The target was a multi-ubiquitin domain-containing protein from Gammaproteobacteria, and the sequence used may represent just one of its domains. Its binding site combined an exposed strand, a hydrophobic and aromatic patch next to a helix, and many acidic side chains.

Target sequence: MNKKDYPEGFPLESIDAEGNELKSGDTVKILRIPEWLLNNLDEDAIKIIKNCEGSLMKIYEVDEYGYMWVEKPTLDTEELYESHSFSMEPSNLVKS

The starting design was an 89-residue minibinder: GEPLVIELVPLSFRFRYPRGRRRDPRDRSPARFVAVARAFTPDGELVGELALSADAEVSPASLRRERRALSRELAERAAEELLEELRRR

In silico complex, binder last:
């Protein structure tokens, strides 16, 4: 098995839905949460991530496949912090 | 059979840790993460996919490095299981 090749179309271009270049540190609006992302997650993760549609979020990392990683804090108290990170295709984002 | 091209996709990473305590960089906190492997023919036809989830404890001090490593390892395990499943067909 040869692991060095990417599937056709990868790595994804770092271009948002409006043609802007994206990079780590940019703030983006989540335009759409694609079904393929949701189909592979449990119910709790689906609820949290789907509620991010329409939100402004910061890209904290671009991975080797070109996915844009964002993070949603779900608990942020003095005693406990929790967040969900997930990967987004650049074409489902728009730079803010 | 036919050689396959495998996409390794880290999907999500949930992390939580307690606050309000003096932090030791060796403290570890629970994380749950999901990755998927997707198999394509050389012509680009998707022939299978398999997602795995796992739990681990990670250090907040090295969270980015651990997230990257754990998510990649999980995706590679998903690919191994997917290929095994496809061979049985």
């Amino acid at each position: 098995m040869n692991k060095k090749d990417y599937p056709e179309g990868f790595p994804l271009e770092s271009i948002d839905a409006e043609g802007n270049e994206l990079k780590s540190g940019d703030t983006v609006k989540i335009l759409r949460i694609p079904e393929w992302l949701l189909n592979n997650l449990d119910e709790d993760a689906i609820k949290i991530i789907k509620n991010c549609e329409g939100s402004l979020m910061k890209i904290y990392e671009v991975d080797e496949y070109g996915y844009m990683w964002v993070e949603k804090p779900t608990l942020d108290t003095e005693e406990l912090y929790e967040s969900h990170s997930f990967s987004m295709e650049p074409s489902n984002l728009v730079k803010s | 059979g036919e050689p396959l091209v495998i996409e390794l996709v880290p999907l999500s990473f949930r992390f939580r840790y307690p606050r309000g305590r003096r932090r030791d960089p060796r403290d570890r906190s629970p994380a749950r993460f999901v990755a998927v492997a997707r198999a394509f023919t050389p012509d680009g036809e998707l022939v299978g996919e398999l997602a795995l989830s796992a739990d681990a404890e990670v250090s907040p001090a090295s969270l980015r490095r651990e997230r990257r490593a754990l998510s990649r390892e999980l995706a590679e395990r998903a690919a191994e299981e997917l290929l095994e499943e496809l061979r049985r067909r």

The binder's first strand paired with the target backbone from Tyr81 to Ser87 and laid side chains against target Trp36, Leu37, Leu41, Tyr65, Tyr67 and Trp69. A binder helix faced target Tyr60, Glu61 and Glu64. All structures and binding outcomes described here came from computation, and none was measured. Each mutant was built on the running best, initially the starting design, and compared with it.

## Mutant 1: p.Val9Arg + p.Tyr17Phe + p.Leu63Val

Binder Val9 rested against target Trp36 and Tyr67, binder Tyr17 paired with and packed against target Tyr81, and binder Leu63 had no stable contact. For the binder carrying all three edits, the predicted association was on par with the running best.

Arg9 kept both aromatic contacts and added a hydrogen bond to target Tyr67, while Phe17 retained only the backbone pairing. Binder Leu11 lost its backbone bond to target Ser87, so gains and losses may have cancelled.

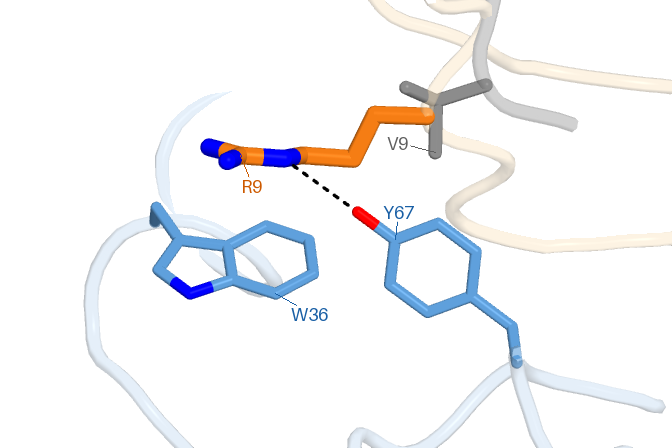
The p.Val9Arg edit beside target Trp36 and Tyr67, with the old side chain gray, the new one orange and target residues blue. Only one of the repeated predictions is pictured each time, with dashes for its possible hydrogen bonds; the discussion ignores those that don't recur across predictions.

## Mutant 2: p.Arg16Met

Binder Arg16 lay against target Glu82 and formed a salt bridge with it. Following the edit, the binder was predicted to bind about as strongly as before. Met16 kept the packing without the charge, suggesting that this salt bridge contributed little.

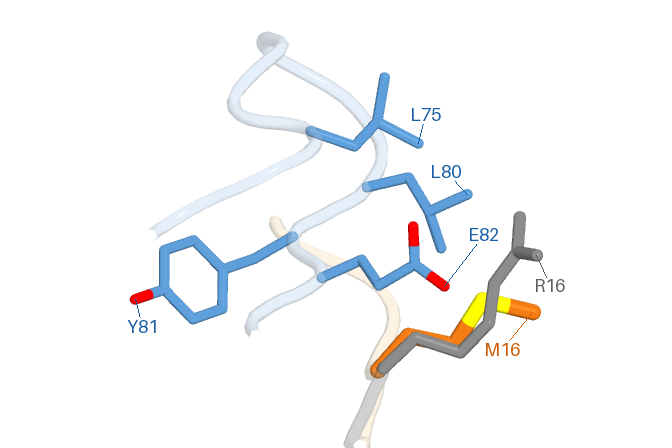
The p.Arg16Met edit with target Leu75, Leu80, Tyr81 and Glu82.

## Mutant 3: p.Glu7Gln

Binder Glu7 touched target Phe10 and Tyr65 and hydrogen-bonded to target Tyr67. Incorporating the edit boosted predicted affinity, and this mutant became the running best.

Gln7 kept the Phe10 contact and the Tyr67 bond. Elsewhere, binder Leu11 and Arg14 gained hydrogen bonds to target Ser87 and His84, respectively. A neutral amide plausibly suited this acidic target because it preserved hydrogen bonding while removing a negative charge.

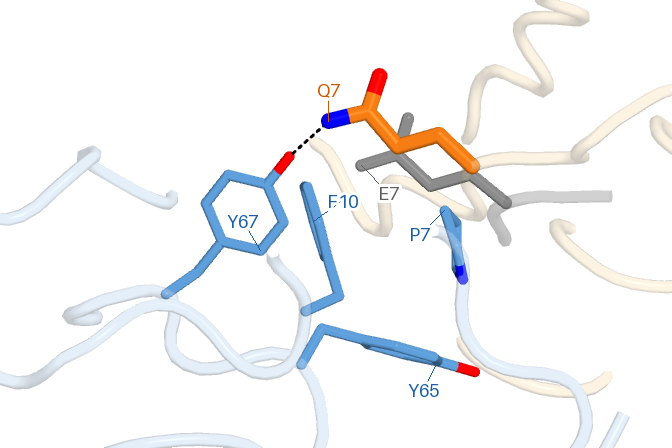
The p.Glu7Gln edit with target Pro7, Phe10, Tyr65 and Tyr67.

## Mutant 4: p.Phe15His

Binder Phe15 shared a backbone hydrogen bond with target Ser83. According to the structural model, the edit left binding essentially unaffected. His15 made the same bond, probably because backbone pairing asked little of this side chain.

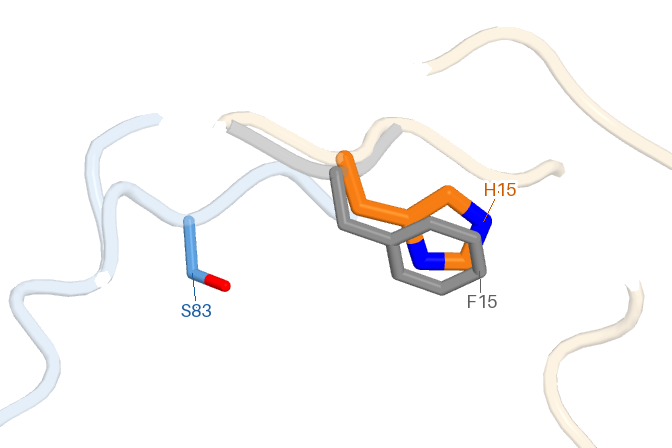
The p.Phe15His edit beside target Ser83.

## Mutant 5: p.Pro10Ala + p.Arg32His + p.Arg38Tyr

Binder Pro10 sat against target Tyr65 and Trp69, and its backbone bonded to target Ser87. Binder Arg32 and Arg38 only grazed target Asp42 and Trp36, respectively. Once the edits were made, the modelled interaction was undermined.

Ala10 lost the Tyr65 contact, His32 had no stable partner, and Tyr38 packed against Trp36 and bonded to its backbone. Binder Leu11 lost its hold on target Leu41 and Ser87. Removing the rigid proline may have loosened this stretch, although that edit was not tested alone.

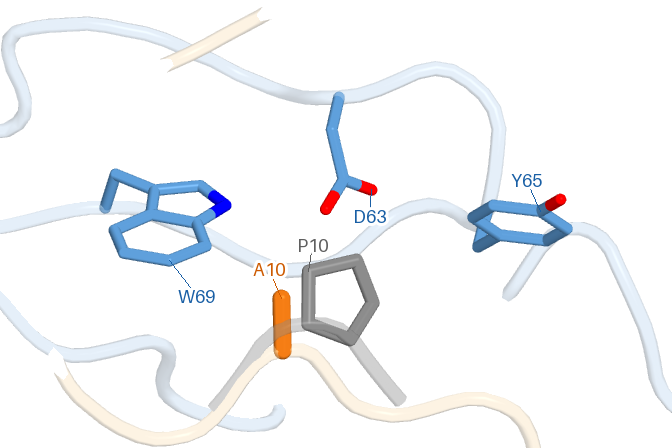
The p.Pro10Ala edit with target Asp63, Tyr65 and Trp69.

## Mutant 6: p.Leu8Val

Binder Leu8 leaned on target Tyr65. The change was neutral for predicted binding. Val8 still touched Tyr65 and bonded to it through the binder backbone, while binder Gln7 traded its bond to target Tyr67 for extra packing. A smaller hydrophobic side chain apparently sufficed.

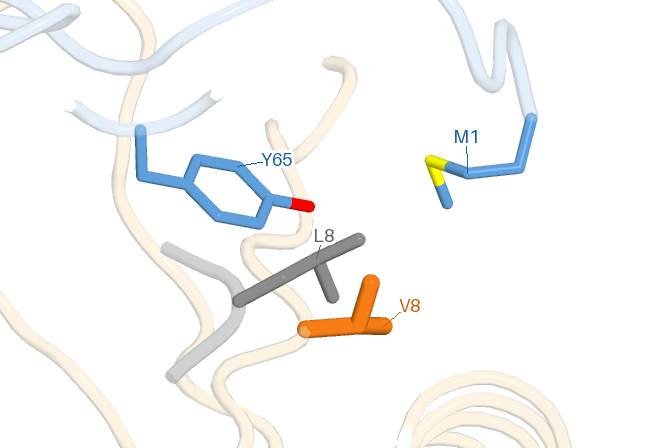
The p.Leu8Val edit with target Met1 and Tyr65.

## Mutant 7: p.Val9Ile

Binder Val9 contacted target Trp36 and Tyr67. With isoleucine there, the computed association roughly matched that of the running best. Ile9 met the same two rings, so one more carbon seemed to offer little.

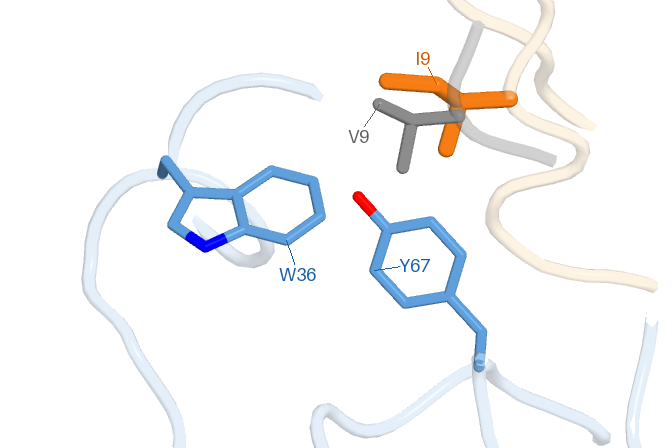
The p.Val9Ile edit beside target Trp36 and Tyr67.

## Mutant 8: p.Arg16Gln

Binder Arg16 touched target Leu80 and Glu82, forming a salt bridge with the latter. After the edit, the binder was expected to hold the target about as well as before. Gln16 packed against Glu82 and hydrogen-bonded to it, again suggesting that the positive charge was dispensable here.

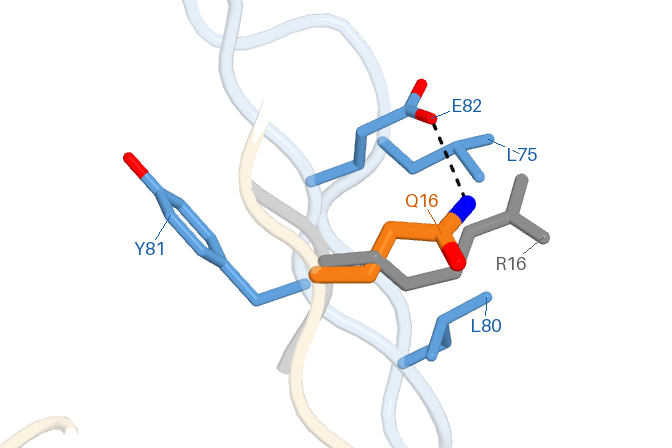
The p.Arg16Gln edit with target Leu75, Leu80, Tyr81 and Glu82.

## Mutant 9: p.Gln7Phe + p.Val9Tyr + p.Arg67Thr

Binder Gln7 engaged target Phe10 and Tyr67, and binder Val9 met target Trp36 and Tyr67. Binder Arg67 contacted target Tyr60 and Trp69 and formed a salt bridge with Glu61. Incorporating the three edits reduced predicted affinity.

Phe7 lay against target Tyr65 and Tyr67 without a hydrogen bond, Tyr9 touched Trp36 and Trp69, and Thr67 made no lasting contact. Binder Leu8 and Pro10 both lost contact with target Tyr65. Two bulky rings may have displaced the strand, but their effect could not be separated from that of the helix edit.

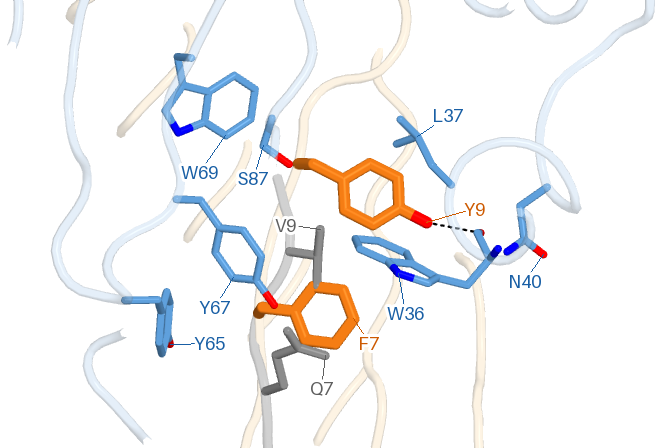
The p.Gln7Phe + p.Val9Tyr edits near target Trp36, Tyr65, Tyr67 and Trp69, with the old binder superimposed on the new pose.

## Mutant 10: p.Phe13Leu + p.Phe15Trp + p.Arg64Gln

Binder Phe13 and Phe15 paired with the target backbone at Ser85 and Ser83, while binder Arg64 touched target Tyr60 and bonded to its backbone. In the structural model, the edits left binding about the same.

Both strand bonds survived, Trp15 reached target Tyr81, and Gln64 kept only the packing against Tyr60. The strand positions probably tolerated substitution because they bound mainly through the backbone.

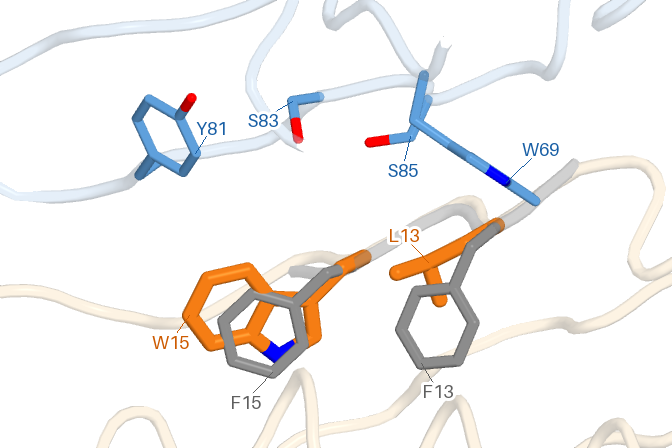
The p.Phe13Leu + p.Phe15Trp edits with target Trp69, Tyr81, Ser83 and Ser85.

## Mutant 11: p.Leu11His

Binder Leu11 nestled among target Trp36, Leu37 and Leu41, with its backbone bonded to Ser87. Once the edit was made, the predicted interaction was preserved.

His11 kept Trp36, Leu37 and the Ser87 pairing, lost Leu41, and hydrogen-bonded to the target backbone at Leu37 and Asn39. These polar contacts may have compensated for the reduced hydrophobic packing.

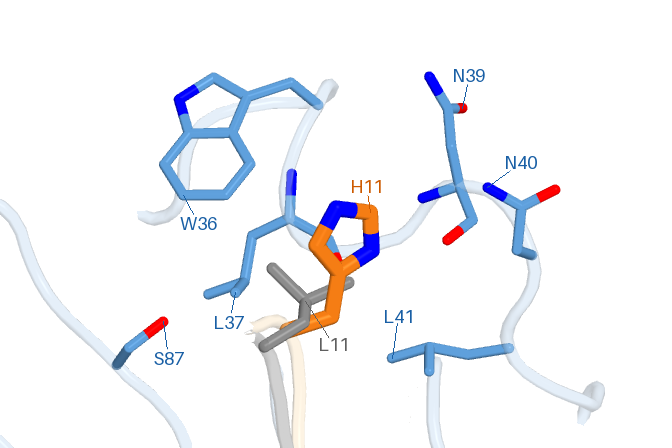
The p.Leu11His edit with target Trp36, Leu37, Asn39, Leu41 and Ser87.

## Mutant 12: p.Tyr17Met

Binder Tyr17 paired backbone to backbone with target Tyr81. The change was computed to be neutral for binding. Met17 kept that bond and lay against the Tyr81 ring, suggesting that the binder did not need an aromatic residue here.

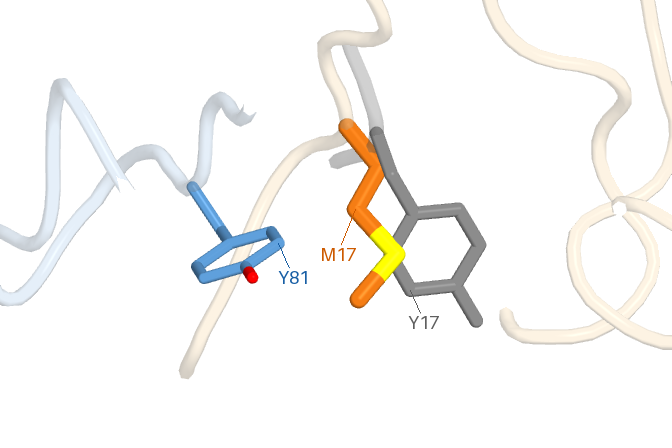
The p.Tyr17Met edit beside target Tyr81.

## Mutant 13: p.Tyr17Trp

Binder Tyr17, the backbone partner of target Tyr81, was next replaced with tryptophan. For this binder, the predicted association was disfavored relative to the running best.

Trp17 kept the pairing, but binder Pro10 lost contact with target Tyr65, and hydrogen bonds from binder Leu11 and Arg14 were lost. The larger ring may have shifted the strand, though similar losses were tolerated in other mutants and the contacts gave no clear explanation.

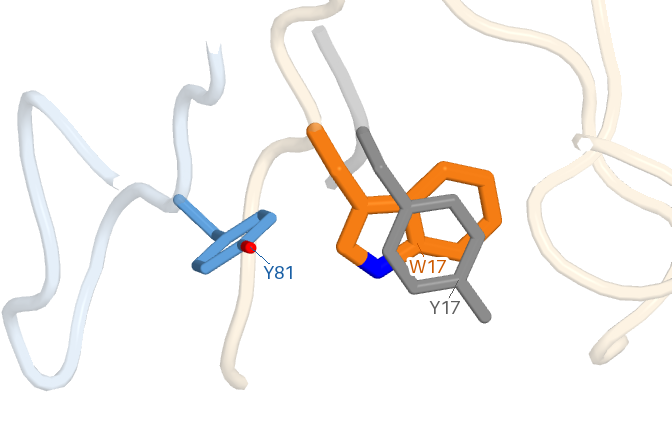
The p.Tyr17Trp edit beside target Tyr81.

## Mutant 14: p.Leu11Ile + p.Arg68Gln + p.Glu76Ala

Binder Leu11 touched target Trp36, Leu37 and Leu41, binder Arg68 formed a salt bridge with target Glu61, and binder Glu76 had no stable partner. Following the edits, the binder was predicted to bind more weakly.

Ile11 no longer reached Trp36, Gln68 replaced the salt bridge with a hydrogen bond, and Ala76 remained unengaged. Either the altered branching at position 11 or the lost charge pair could have been responsible.

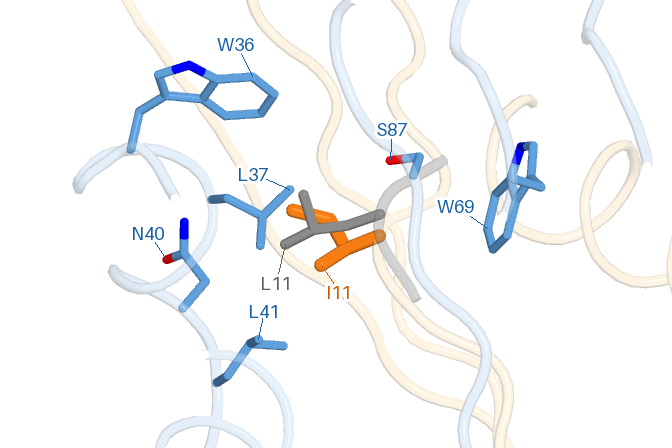
The p.Leu11Ile edit with target Trp36, Leu37, Leu41 and Ser87.

## Mutant 15: p.Val9Arg

Binder Val9 offered only nonpolar contact to target Trp36 and Tyr67. Incorporating arginine raised predicted affinity, and this mutant, carrying Gln7 and Arg9, became the running best.

Arg9 retained both ring contacts, hydrogen-bonded to the side chain and backbone of target Ser87, and formed a salt bridge with target Glu89. Its long stem likely did valine's job while its charged tip reached new partners. In mutant 1, the same edit had made neither the Ser87 nor the Glu89 contacts, so its benefit apparently depended on the surrounding sequence.

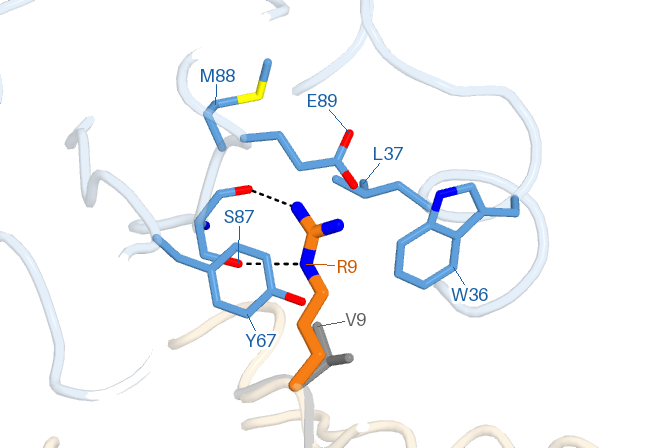
The p.Val9Arg edit with target Trp36, Tyr67, Ser87 and Glu89.

## Mutant 16: p.Arg19Gln + p.Arg68Gln + p.Glu76Phe

In the running best, binder Arg19, Arg68 and Glu76 formed salt bridges with target Asp76, Glu61 and Lys4, respectively. Arg19 also lay along target Glu78, Glu79 and Tyr81. According to the structural model, the edits greatly decreased binding.

Gln19 still hydrogen-bonded to Asp76 and the nearby target backbone, but Gln68 only brushed Glu61 and Phe76 had no steady partner. Binder Arg9 also lost its bonds to target Ser87. Removing three salt bridges together probably drove the decline, with each edit's share unknown.

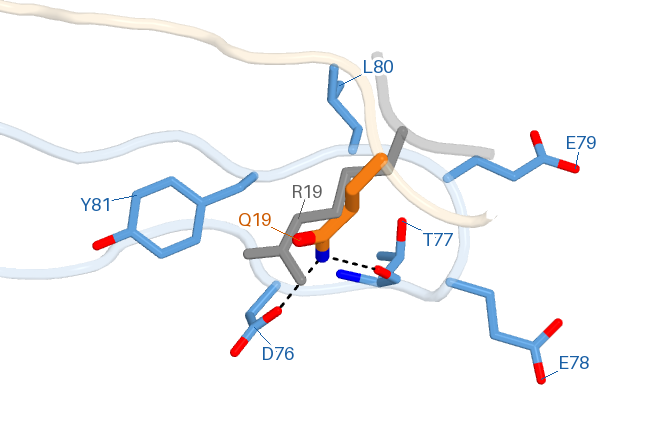
The p.Arg19Gln edit with target residues Asp76 through Tyr81.

## Mutant 17: p.Asp27Ala + p.Arg67Glu + p.Glu73Ala

Binder Arg67 hydrogen-bonded to target Tyr60, formed a salt bridge with Glu61 and touched Trp69. Binder Asp27 and Glu73 had no persistent target contacts. Once the edits were made, the predicted interaction was strengthened, and all three were carried into the running best.

Glu67 bonded to and packed against Tyr60, though it sat close to the like-charged Glu61, and neither alanine engaged the target. Binder Arg64 gained a salt bridge with target Glu71, which may have offset the repulsion. The contacts explained the gain only partly, and no single edit could be credited.

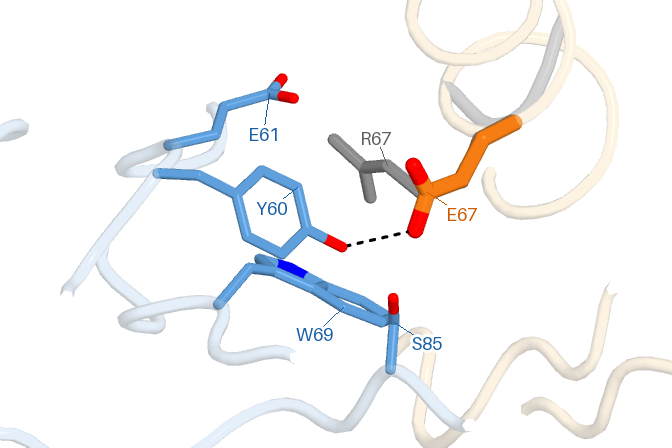
The p.Arg67Glu edit with target Tyr60, Glu61, Trp69 and Ser85.

## Mutant 18: p.Ile6Arg

Binder Ile6 made only glancing contact with target Asp5, Tyr6 and Pro7. The change severely hurt predicted binding. The mutant could not be placed reliably on the target, so its contacts were unknown. A long, charged side chain may have disturbed the packing of the binder's own first strand.

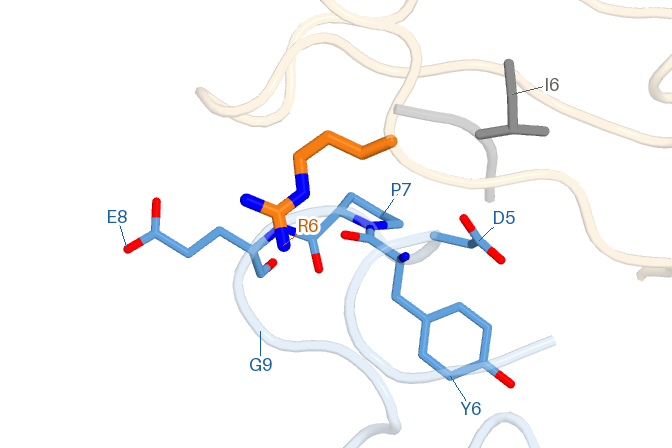
The p.Ile6Arg edit near target Asp5, Tyr6 and Pro7, with the mutant superimposed on the earlier design's pose.

## The overall best and its lessons

The best design was mutant 17, which carried p.Glu7Gln + p.Val9Arg + p.Asp27Ala + p.Arg67Glu + p.Glu73Ala. It was predicted to bind far better than the starting design, with a confidently modelled interface.

Final sequence: GEPLVIQLRPLSFRFRYPRGRRRDPRARSPARFVAVARAFTPDGELVGELALSADAEVSPASLRREERALSRALAERAAEELLEELRRR

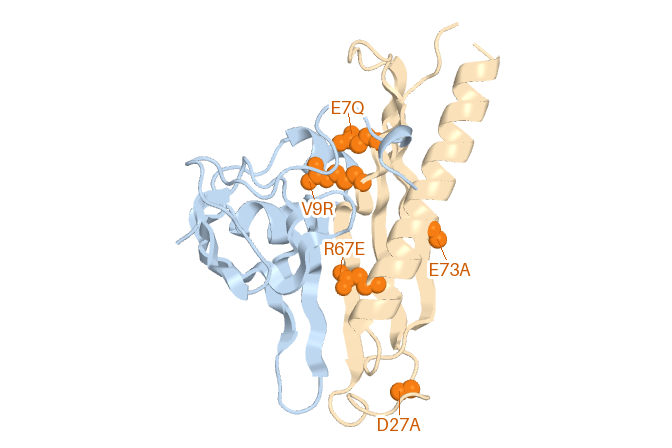
The final complex, with the target pale blue, the binder pale orange and side chains that differ from the start shown as orange spheres.

The predictions favored a binder whose backbone at positions 11, 13, 15, 17 and 19 paired with target Ser87, Ser85, Ser83, Tyr81 and Glu79. Side chains at binder positions 8, 13, 15 and 16 tolerated the substitutions tried, and position 17 accepted methionine. The clearest preferences lay at the target's aromatic patch: a neutral hydrogen-bonding residue at binder position 7, and an arginine at position 9 able to lie against target Trp36 and Tyr67 while reaching Ser87 and Glu89. Leucine or histidine at binder position 11 suited the neighboring target helix.

Evidence from combined edits was less direct, but it favored keeping binder Pro10, along with Arg19 and Arg68 opposite target Asp76 and Glu61. Positive charge was not needed everywhere, as binder positions 16 and 67 showed. The predictions argued against arginine at position 6, tryptophan at position 17, and combinations that placed bulky rings at both 7 and 9 or removed several salt bridges at once.